Designing a nanobody against ribosomal protein L38E

The target is 50S ribosomal protein L38E from Thermoproteota, possibly a single domain of it: MPKEVKTVEEFLEAAKRASECRVKKSYVYVKTENGVEKRPILKVKARTRRYLYTLKFEDYEKGLEFAKQLKDMVAKGEVCGGNLVVLDKDVEQQLS

The starting binder is a nanobody (VHH) of 112 residues: EVQLVESGGGLVQAGGSLRLSCVASGISVRDSLLAWYRQPPGNERDWVATILGSIEEYADSVKGRFTVSRDNAKNTLYLQMNSLEPEDTATYYCWDFRNRIWGQGTLVTVSS

The site is mostly helical. The target's V8, E9 and L12 form one side, and K62, E65, F66, Q69, M73 and K76 the other, with F57 on a strand and K6, T7 and E78 in loops. At the start, the binder's CDR1 meets Q69, CDR2 reaches from T7 and V8 across to K62, E65 and F66, and CDR3 spans the region from L12 to E78. The binder's framework residues Y37 and W47 lie against E9.

All structures and binding effects described here are computed, not measured. Residues are numbered sequentially along each chain, without an antibody numbering scheme. Each round makes replacements in the working design, meaning the best binder so far.

Round 1. The replacements are S32K in CDR1 and N99R in CDR3, where neither original residue has a steady contact with the target. The variant is predicted to engage the target about as strongly as the working design, which stays unchanged. K32 only grazes the target's Q69, and R99 finds no lasting partner, so the added positive charges seem to have little to act on.

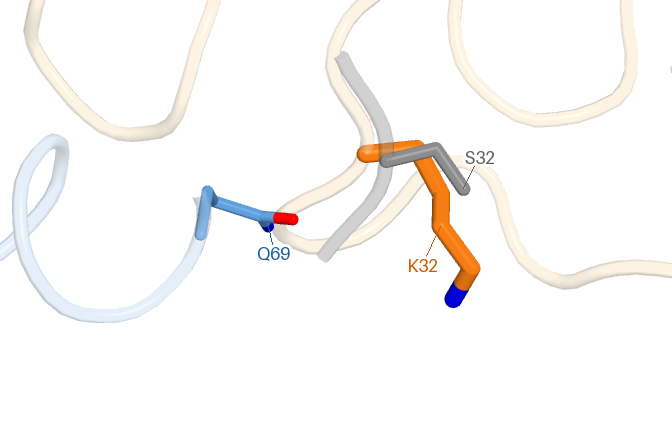
S32K beside the target's Q69, with the old side chain gray, the new one orange and target residues blue. Each close-up shows one of several predicted models, with close polar atoms joined by dashes; a bond that most other predictions lack is treated as absent in the text.

Round 2. I55L changes a CDR2 residue that rests against the target's K62 and F66. Checked in silico, it looks like a wash and is not kept. L55 lies against V8, F57 and K62. The binder's L52 gains contact with E65, while its S54 loses its hydrogen bonds to E65 and its F97 leaves K16. Both isomers offer a similar hydrophobic surface, and the gains and losses may cancel.

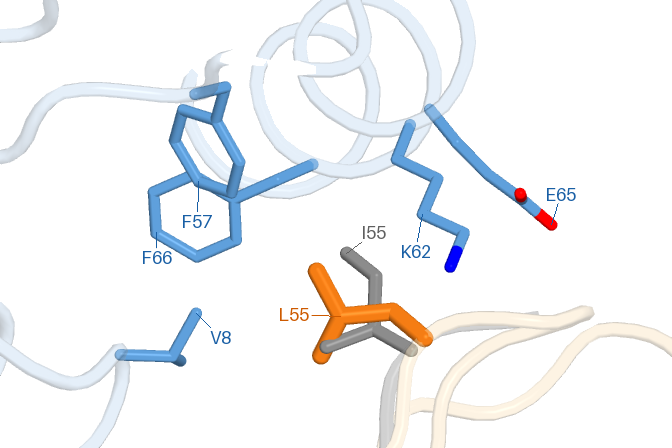
I55L among the target's V8, F57, K62, E65 and F66.

Round 3. G53H and S54G in CDR2 come with F97L in CDR3. G53 skims the target's E65, S54 hydrogen-bonds to it through backbone and side chain, and F97 lies against L12, K16 and M73. Set against the working design, the variant's predicted binding is far inferior. H53 brushes E65 and Q69, G54 only grazes K62, and L97 sits against E9. Losing the hydrogen bonds or the aromatic ring could be costly, as could replacing a flexible glycine, but the effects cannot be separated.

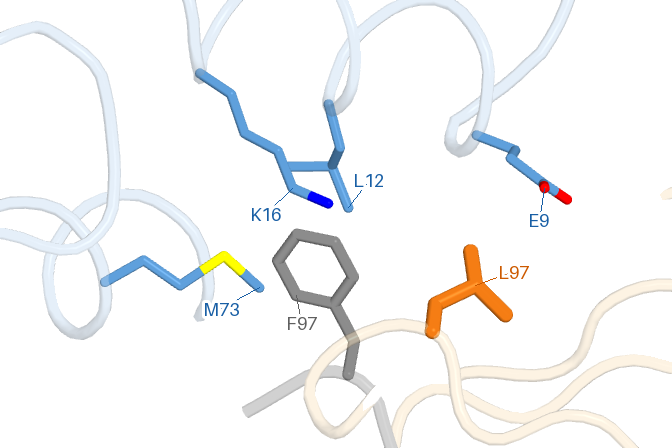
F97L with the target's E9, L12, K16 and M73.

Round 4. E57Q alters a CDR2 glutamate that lies against the target's T7 and V8 and hydrogen-bonds to the V8 backbone. Predicted binding strength is higher, and the variant becomes the working design. Q57 keeps those contacts and adds a hydrogen bond to the K6 backbone. Elsewhere, the binder's T50 hydrogen-bonds to E9 and its R100 forms a salt bridge with E13, while F97 leaves K16. An amide can donate a hydrogen bond to a backbone carbonyl, which a carboxylate cannot. Removing a negative charge near the target's E9 may also help.

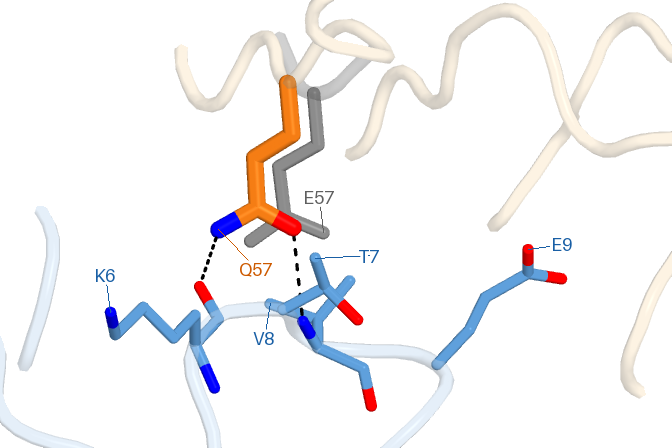
E57Q alongside the target's K6, T7, V8 and E9.

Round 5. I55L returns, with F97Y and R98S in CDR3. I55 touches the target's K62 and F66, and F97 touches L12. R98 forms salt bridges with D72 and E78 and rests on M73, but sits near the like-charged K76. The variant is predicted to engage the target more strongly, and all three replacements carry forward. L55 touches K62, Y97 stays on L12, and S98 hydrogen-bonds to Q69 and makes a backbone hydrogen bond with K76. The binder's L33 now settles against F66 and Q69, and L52 against E65, although T50 and S54 lose their hydrogen bonds. Less bulk and repulsion at position 98 may allow a closer fit, but no single replacement can take the credit.

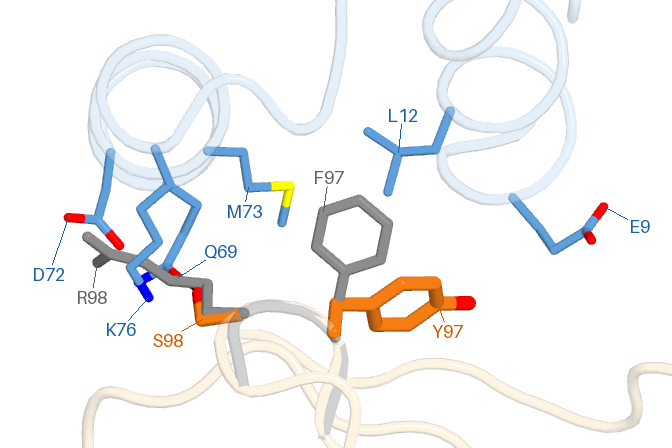
R98S and F97Y near the target's E9, L12, Q69, D72, M73 and K76, with the old binder laid onto the new pose.

Round 6. S28T changes a CDR1 residue with no steady target contact. In silico it looks neutral, and the working design keeps serine. T28 also stays clear of the target, so its extra methyl group presumably has nothing to rest against.

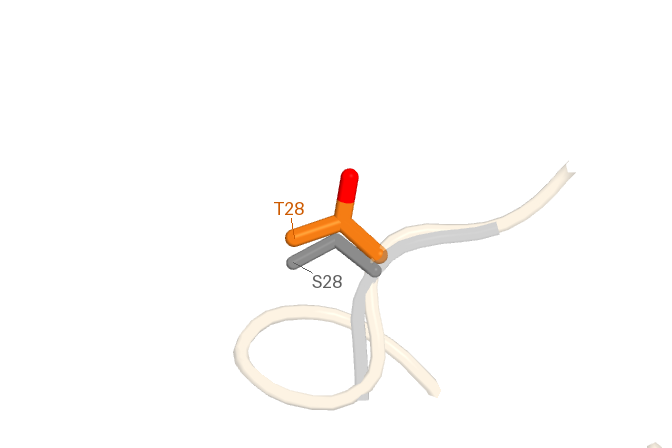
S28T, with no target residue close enough to draw.

Round 7. L33Y in CDR1 comes with L52I and L55F in CDR2. L33 contacts the target's V8, F66 and Q69, L52 contacts E65, F66 and Q69, and L55 contacts K62. Compared with the working design, the variant's computed binding is far inferior. No reliable pose emerges, so its contacts are unknown. Two new rings and a shifted branch point may crowd the surface around F66, though any of them could be responsible.

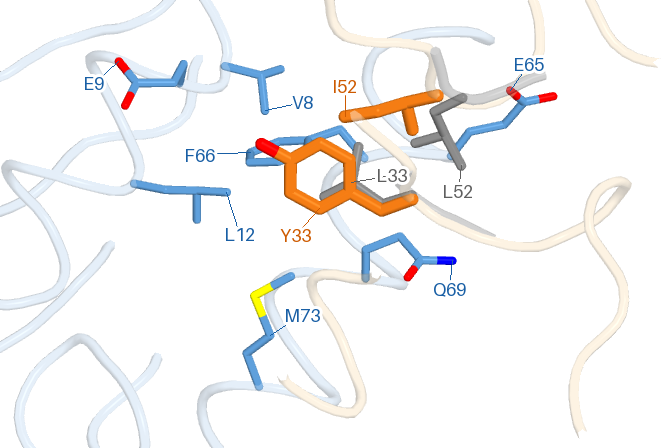
L33Y and L52I near the target's V8, L12, E65, F66 and Q69, with the variant laid onto the earlier pose.

Round 8. L52K acts alone on the leucine lying against the target's E65, F66 and Q69. Binding strength is predicted to be far lower than for the working design, and the model cannot place the variant with confidence. Lysine might in principle pair with E65, but putting a long, charged side chain against the F66 ring probably costs more than such a pairing could return.

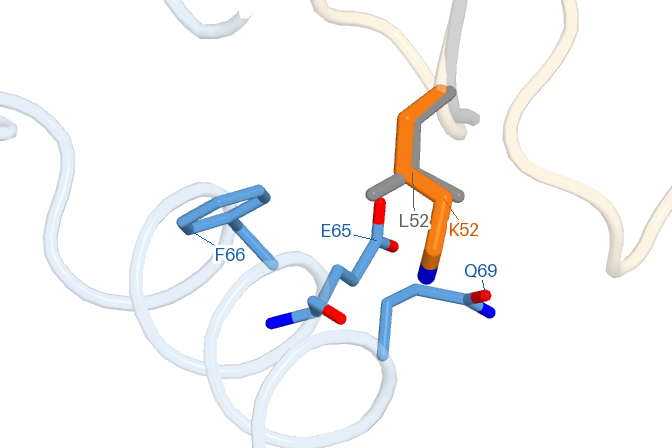
L52K by the target's E65, F66 and Q69, with the variant laid onto the earlier pose.

Round 9. L33Q changes the leucine touching the target's V8, F66 and Q69. The variant is predicted to engage the target much less strongly than the working design, and it has no dependable pose. Glutamine is close to leucine in size, but its amide needs hydrogen-bond partners, which the side chains of V8 and F66 cannot supply. That mismatch is a likely cause.

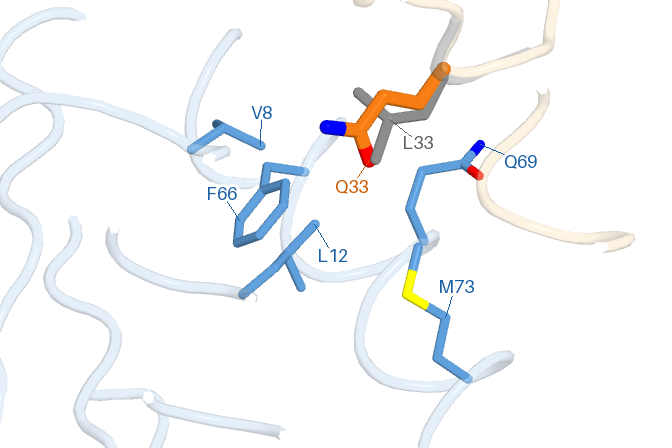
L33Q near the target's V8, L12, F66, Q69 and M73, with the variant laid onto the earlier pose.

Round 10. G53F and Y97N replace a glycine that skims the target's E65 and a tyrosine that rests on L12. In silico, the pair looks like a large downgrade, with no trustworthy pose. Phenylalanine may not fit in the CDR2 turn, and asparagine offers little hydrophobic cover for L12. Either could explain the result.

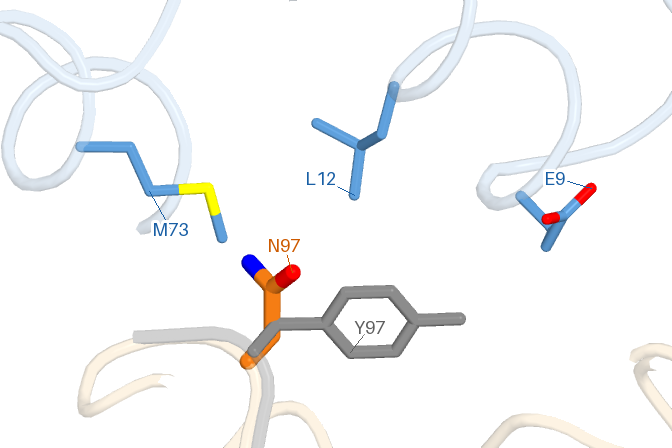
Y97N near the target's E9, L12 and M73, with the variant laid onto the earlier pose.

Round 11. L33V, L52G and Q57I come together. Both leucines touch the target's F66 and Q69, with L33 also on V8 and L52 on E65. Q57 lies against T7 and V8 and hydrogen-bonds to the V8 backbone. Set against the working design, predicted binding is far inferior, and the pose is unresolved. The variant removes much of the hydrophobic material over F66 along with the amide at 57, and these possible costs cannot be told apart.

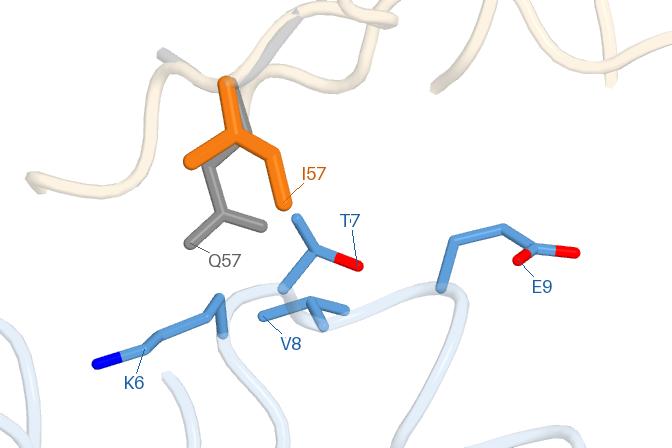
Q57I beside the target's K6, T7, V8 and E9, with the variant laid onto the earlier pose.

Round 12. L33I swaps the leucine on the target's V8, F66 and Q69 for its isomer. Computed binding strength is far lower than for the working design. I33 still meets F66 and Q69 but no longer V8, and the binder's R100 comes near the like-charged K16. These shifts are modest for so large a drop. Isoleucine branches closer to the backbone, which suggests that this position needs leucine's shape as well as its hydrophobicity.

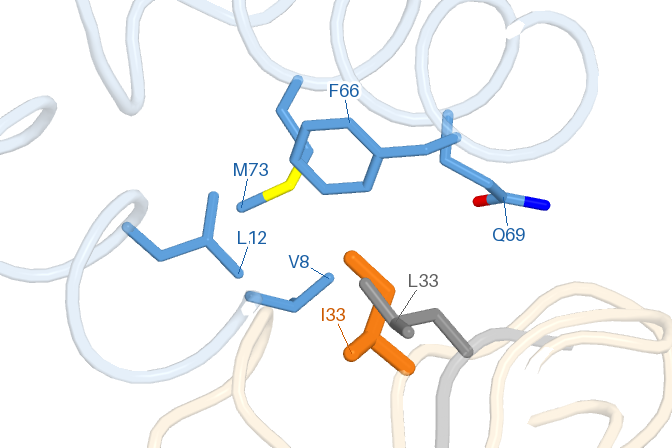
L33I among the target's V8, L12, F66, Q69 and M73.

Round 13. L55E changes the leucine resting on the target's K62. The variant is predicted to engage the target much less strongly than the working design. E55 stays against K62 and even forms a salt bridge with it, so the contacts alone do not explain the loss. Stripping water from a carboxylate near the hydrophobic V8 and F57 may cost more than the bridge provides.

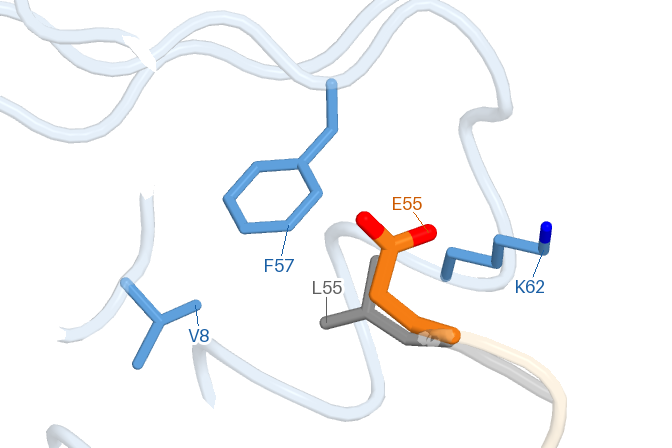
L55E with the target's V8, F57 and K62.

Round 14. L52N replaces the leucine on the target's E65, F66 and Q69. Checked in silico, it looks like a downgrade. N52 makes only glancing contact with those residues, although the binder's S54 regains a backbone hydrogen bond to E65. As with lysine, a polar group seems a poor partner for F66.

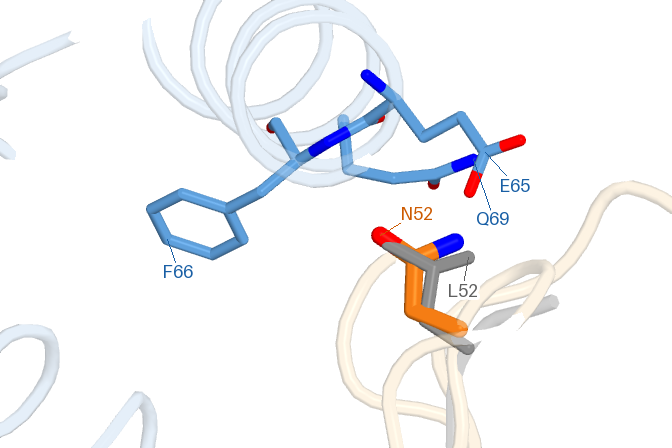
N52, introduced by L52N, facing the target's E65, F66 and Q69.

Round 15. Y97I changes the CDR3 tyrosine that rests on the target's L12. Against the working design, its predicted binding is inferior. I97 merely brushes E9, L12 and M73. The binder's T50 and Q57 gain hydrogen bonds to E9 and the K6 backbone, respectively, while R100 approaches the like-charged K16. A broad ring probably covers L12 better than a short, branched side chain.

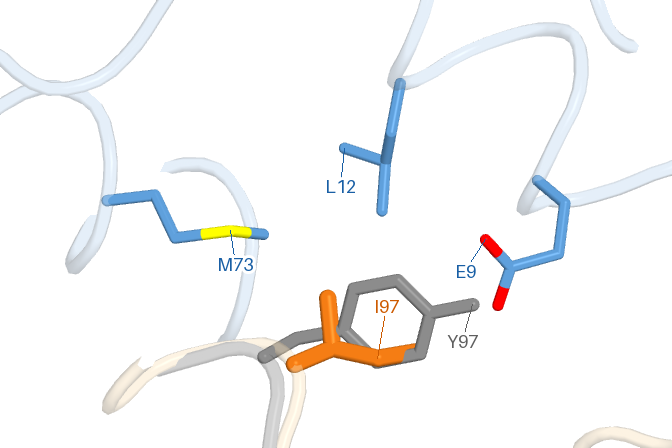
Y97I near the target's E9, L12 and M73.

Round 16. S98W replaces the serine that hydrogen-bonds to the target's Q69 and makes a backbone hydrogen bond with K76. Modelled binding strength is far lower than for the working design. W98 lies against Q69 and M73 without those bonds. The binder's S54 regains its backbone bond to E65, but L33 loses F66. The large indole may prop the interface open.

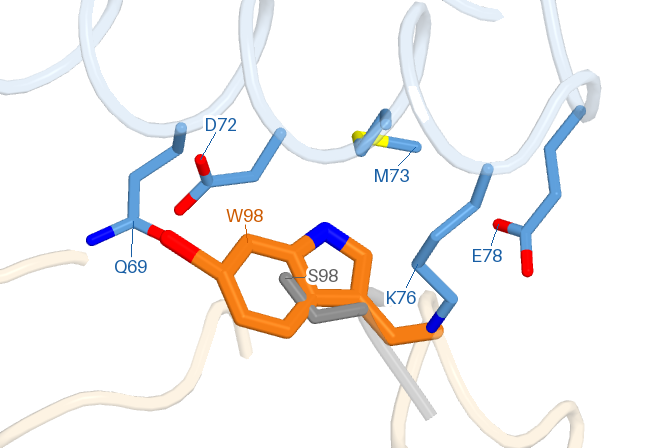
S98W among the target's Q69, D72, M73, K76 and E78.

Round 17. L33H comes with N99Y. L33 contacts the target's V8, F66 and Q69, while N99 just skims K76. The variant is predicted to engage the target far less strongly than the working design. H33 retains only Q69, and Y99 has no steady contact. The binder's D31 loses its backbone hydrogen bond to Q69, while S54 gains one to E65. Given rounds 9 and 12, L33H is the likelier cause, though it is not tested alone.

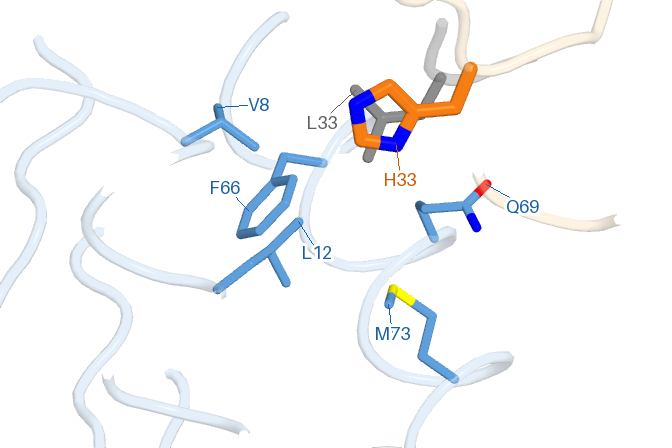
L33H with the target's V8, L12, F66, Q69 and M73.

Round 18. D31R reverses the charge of a CDR1 residue whose backbone hydrogen-bonds to the target's Q69. In silico it looks like a wash, and aspartate stays. R31 makes the same bond, which probably explains why the side chain matters so little.

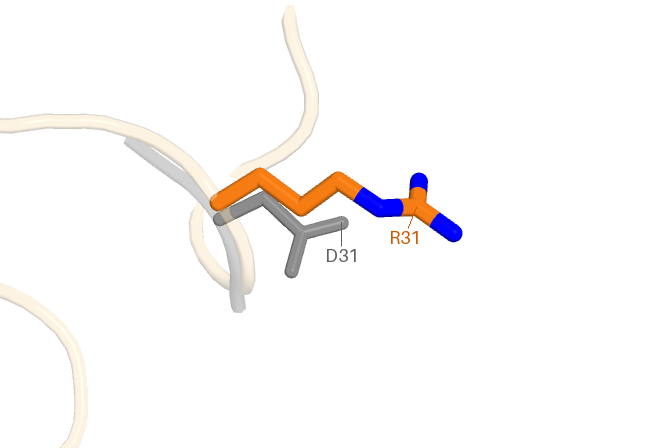
D31R, with no target residue close enough to draw.

Round 19. L52V and E56I both fall in CDR2. L52 touches the target's E65, F66 and Q69, while E56 has no steady contact. Set against the working design, predicted binding is superior, and both replacements are kept. V52 rests on F66 alone, and I56 stays off the target. The binder's S54 recovers its backbone and side-chain hydrogen bonds to E65, while L33 and Q57 stop packing against V8. Valine may cover F66 while leaving room for S54 to approach. E56I could instead act through the loop's shape or charge, so the credit belongs to the pair.

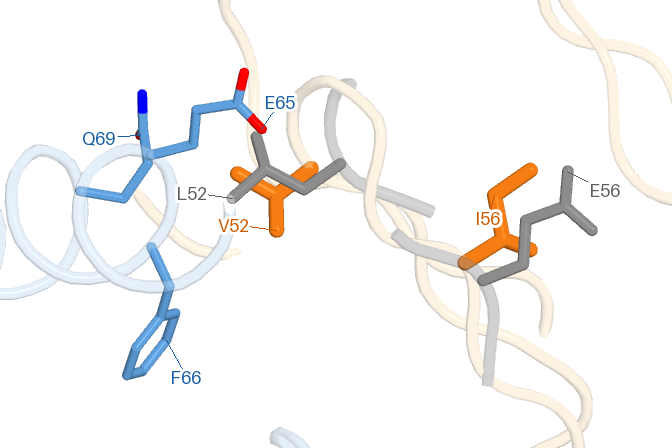
L52V and E56I with the target's E65, F66 and Q69.

The round 19 variant is the best design overall, carrying L52V, I55L, E56I, E57Q, F97Y and R98S. It is predicted to bind far better than the start, with a confidently modelled interface.

Its sequence is: EVQLVESGGGLVQAGGSLRLSCVASGISVRDSLLAWYRQPPGNERDWVATIVGSLIQYADSVKGRFTVSRDNAKNTLYLQMNSLEPEDTATYYCWDYSNRIWGQGTLVTVSS

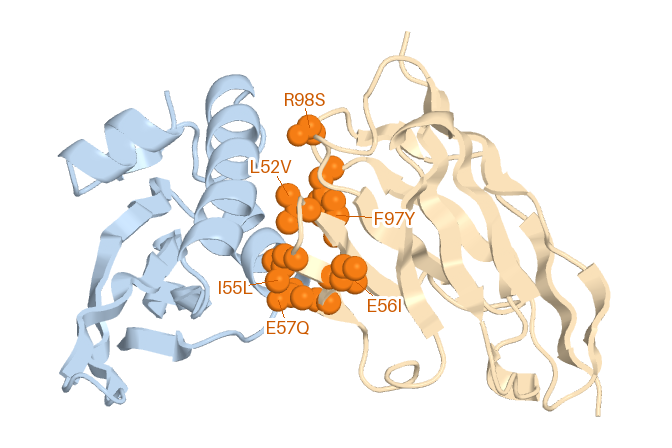
The final complex, with the target pale blue, the binder pale orange and side chains that differ from the start as orange spheres.

The predictions favor a closely fitted hydrophobic center over the target's F66. At binder position 33 they favor leucine, with even isoleucine faring poorly. At 52 they favor a compact nonpolar residue, leucine or, alongside I56, valine. Position 55 suits leucine or isoleucine beside the target's K62, and 97 suits an aromatic ring on L12, with the final tyrosine also hydrogen-bonding to E9.

Around this center, they favor neutral hydrogen-bonding groups: glutamine at binder position 57 for the target's backbone near V8, and a small residue such as serine at 98 near K76. The final model also has the binder's S54 bonded to E65, its D31 backbone bonded to Q69, and Y37 and W47 against E9. Positions 28, 31, 32 and 99 appear tolerant but offer no predicted gain from the replacements tried. The predictions argue against polar or charged side chains at 33 and 52, glutamate at 55 even with a salt bridge, losing the ring at 97, and tryptophan's bulk at 98. Replacing G53 also calls for caution, although it was only changed alongside other residues.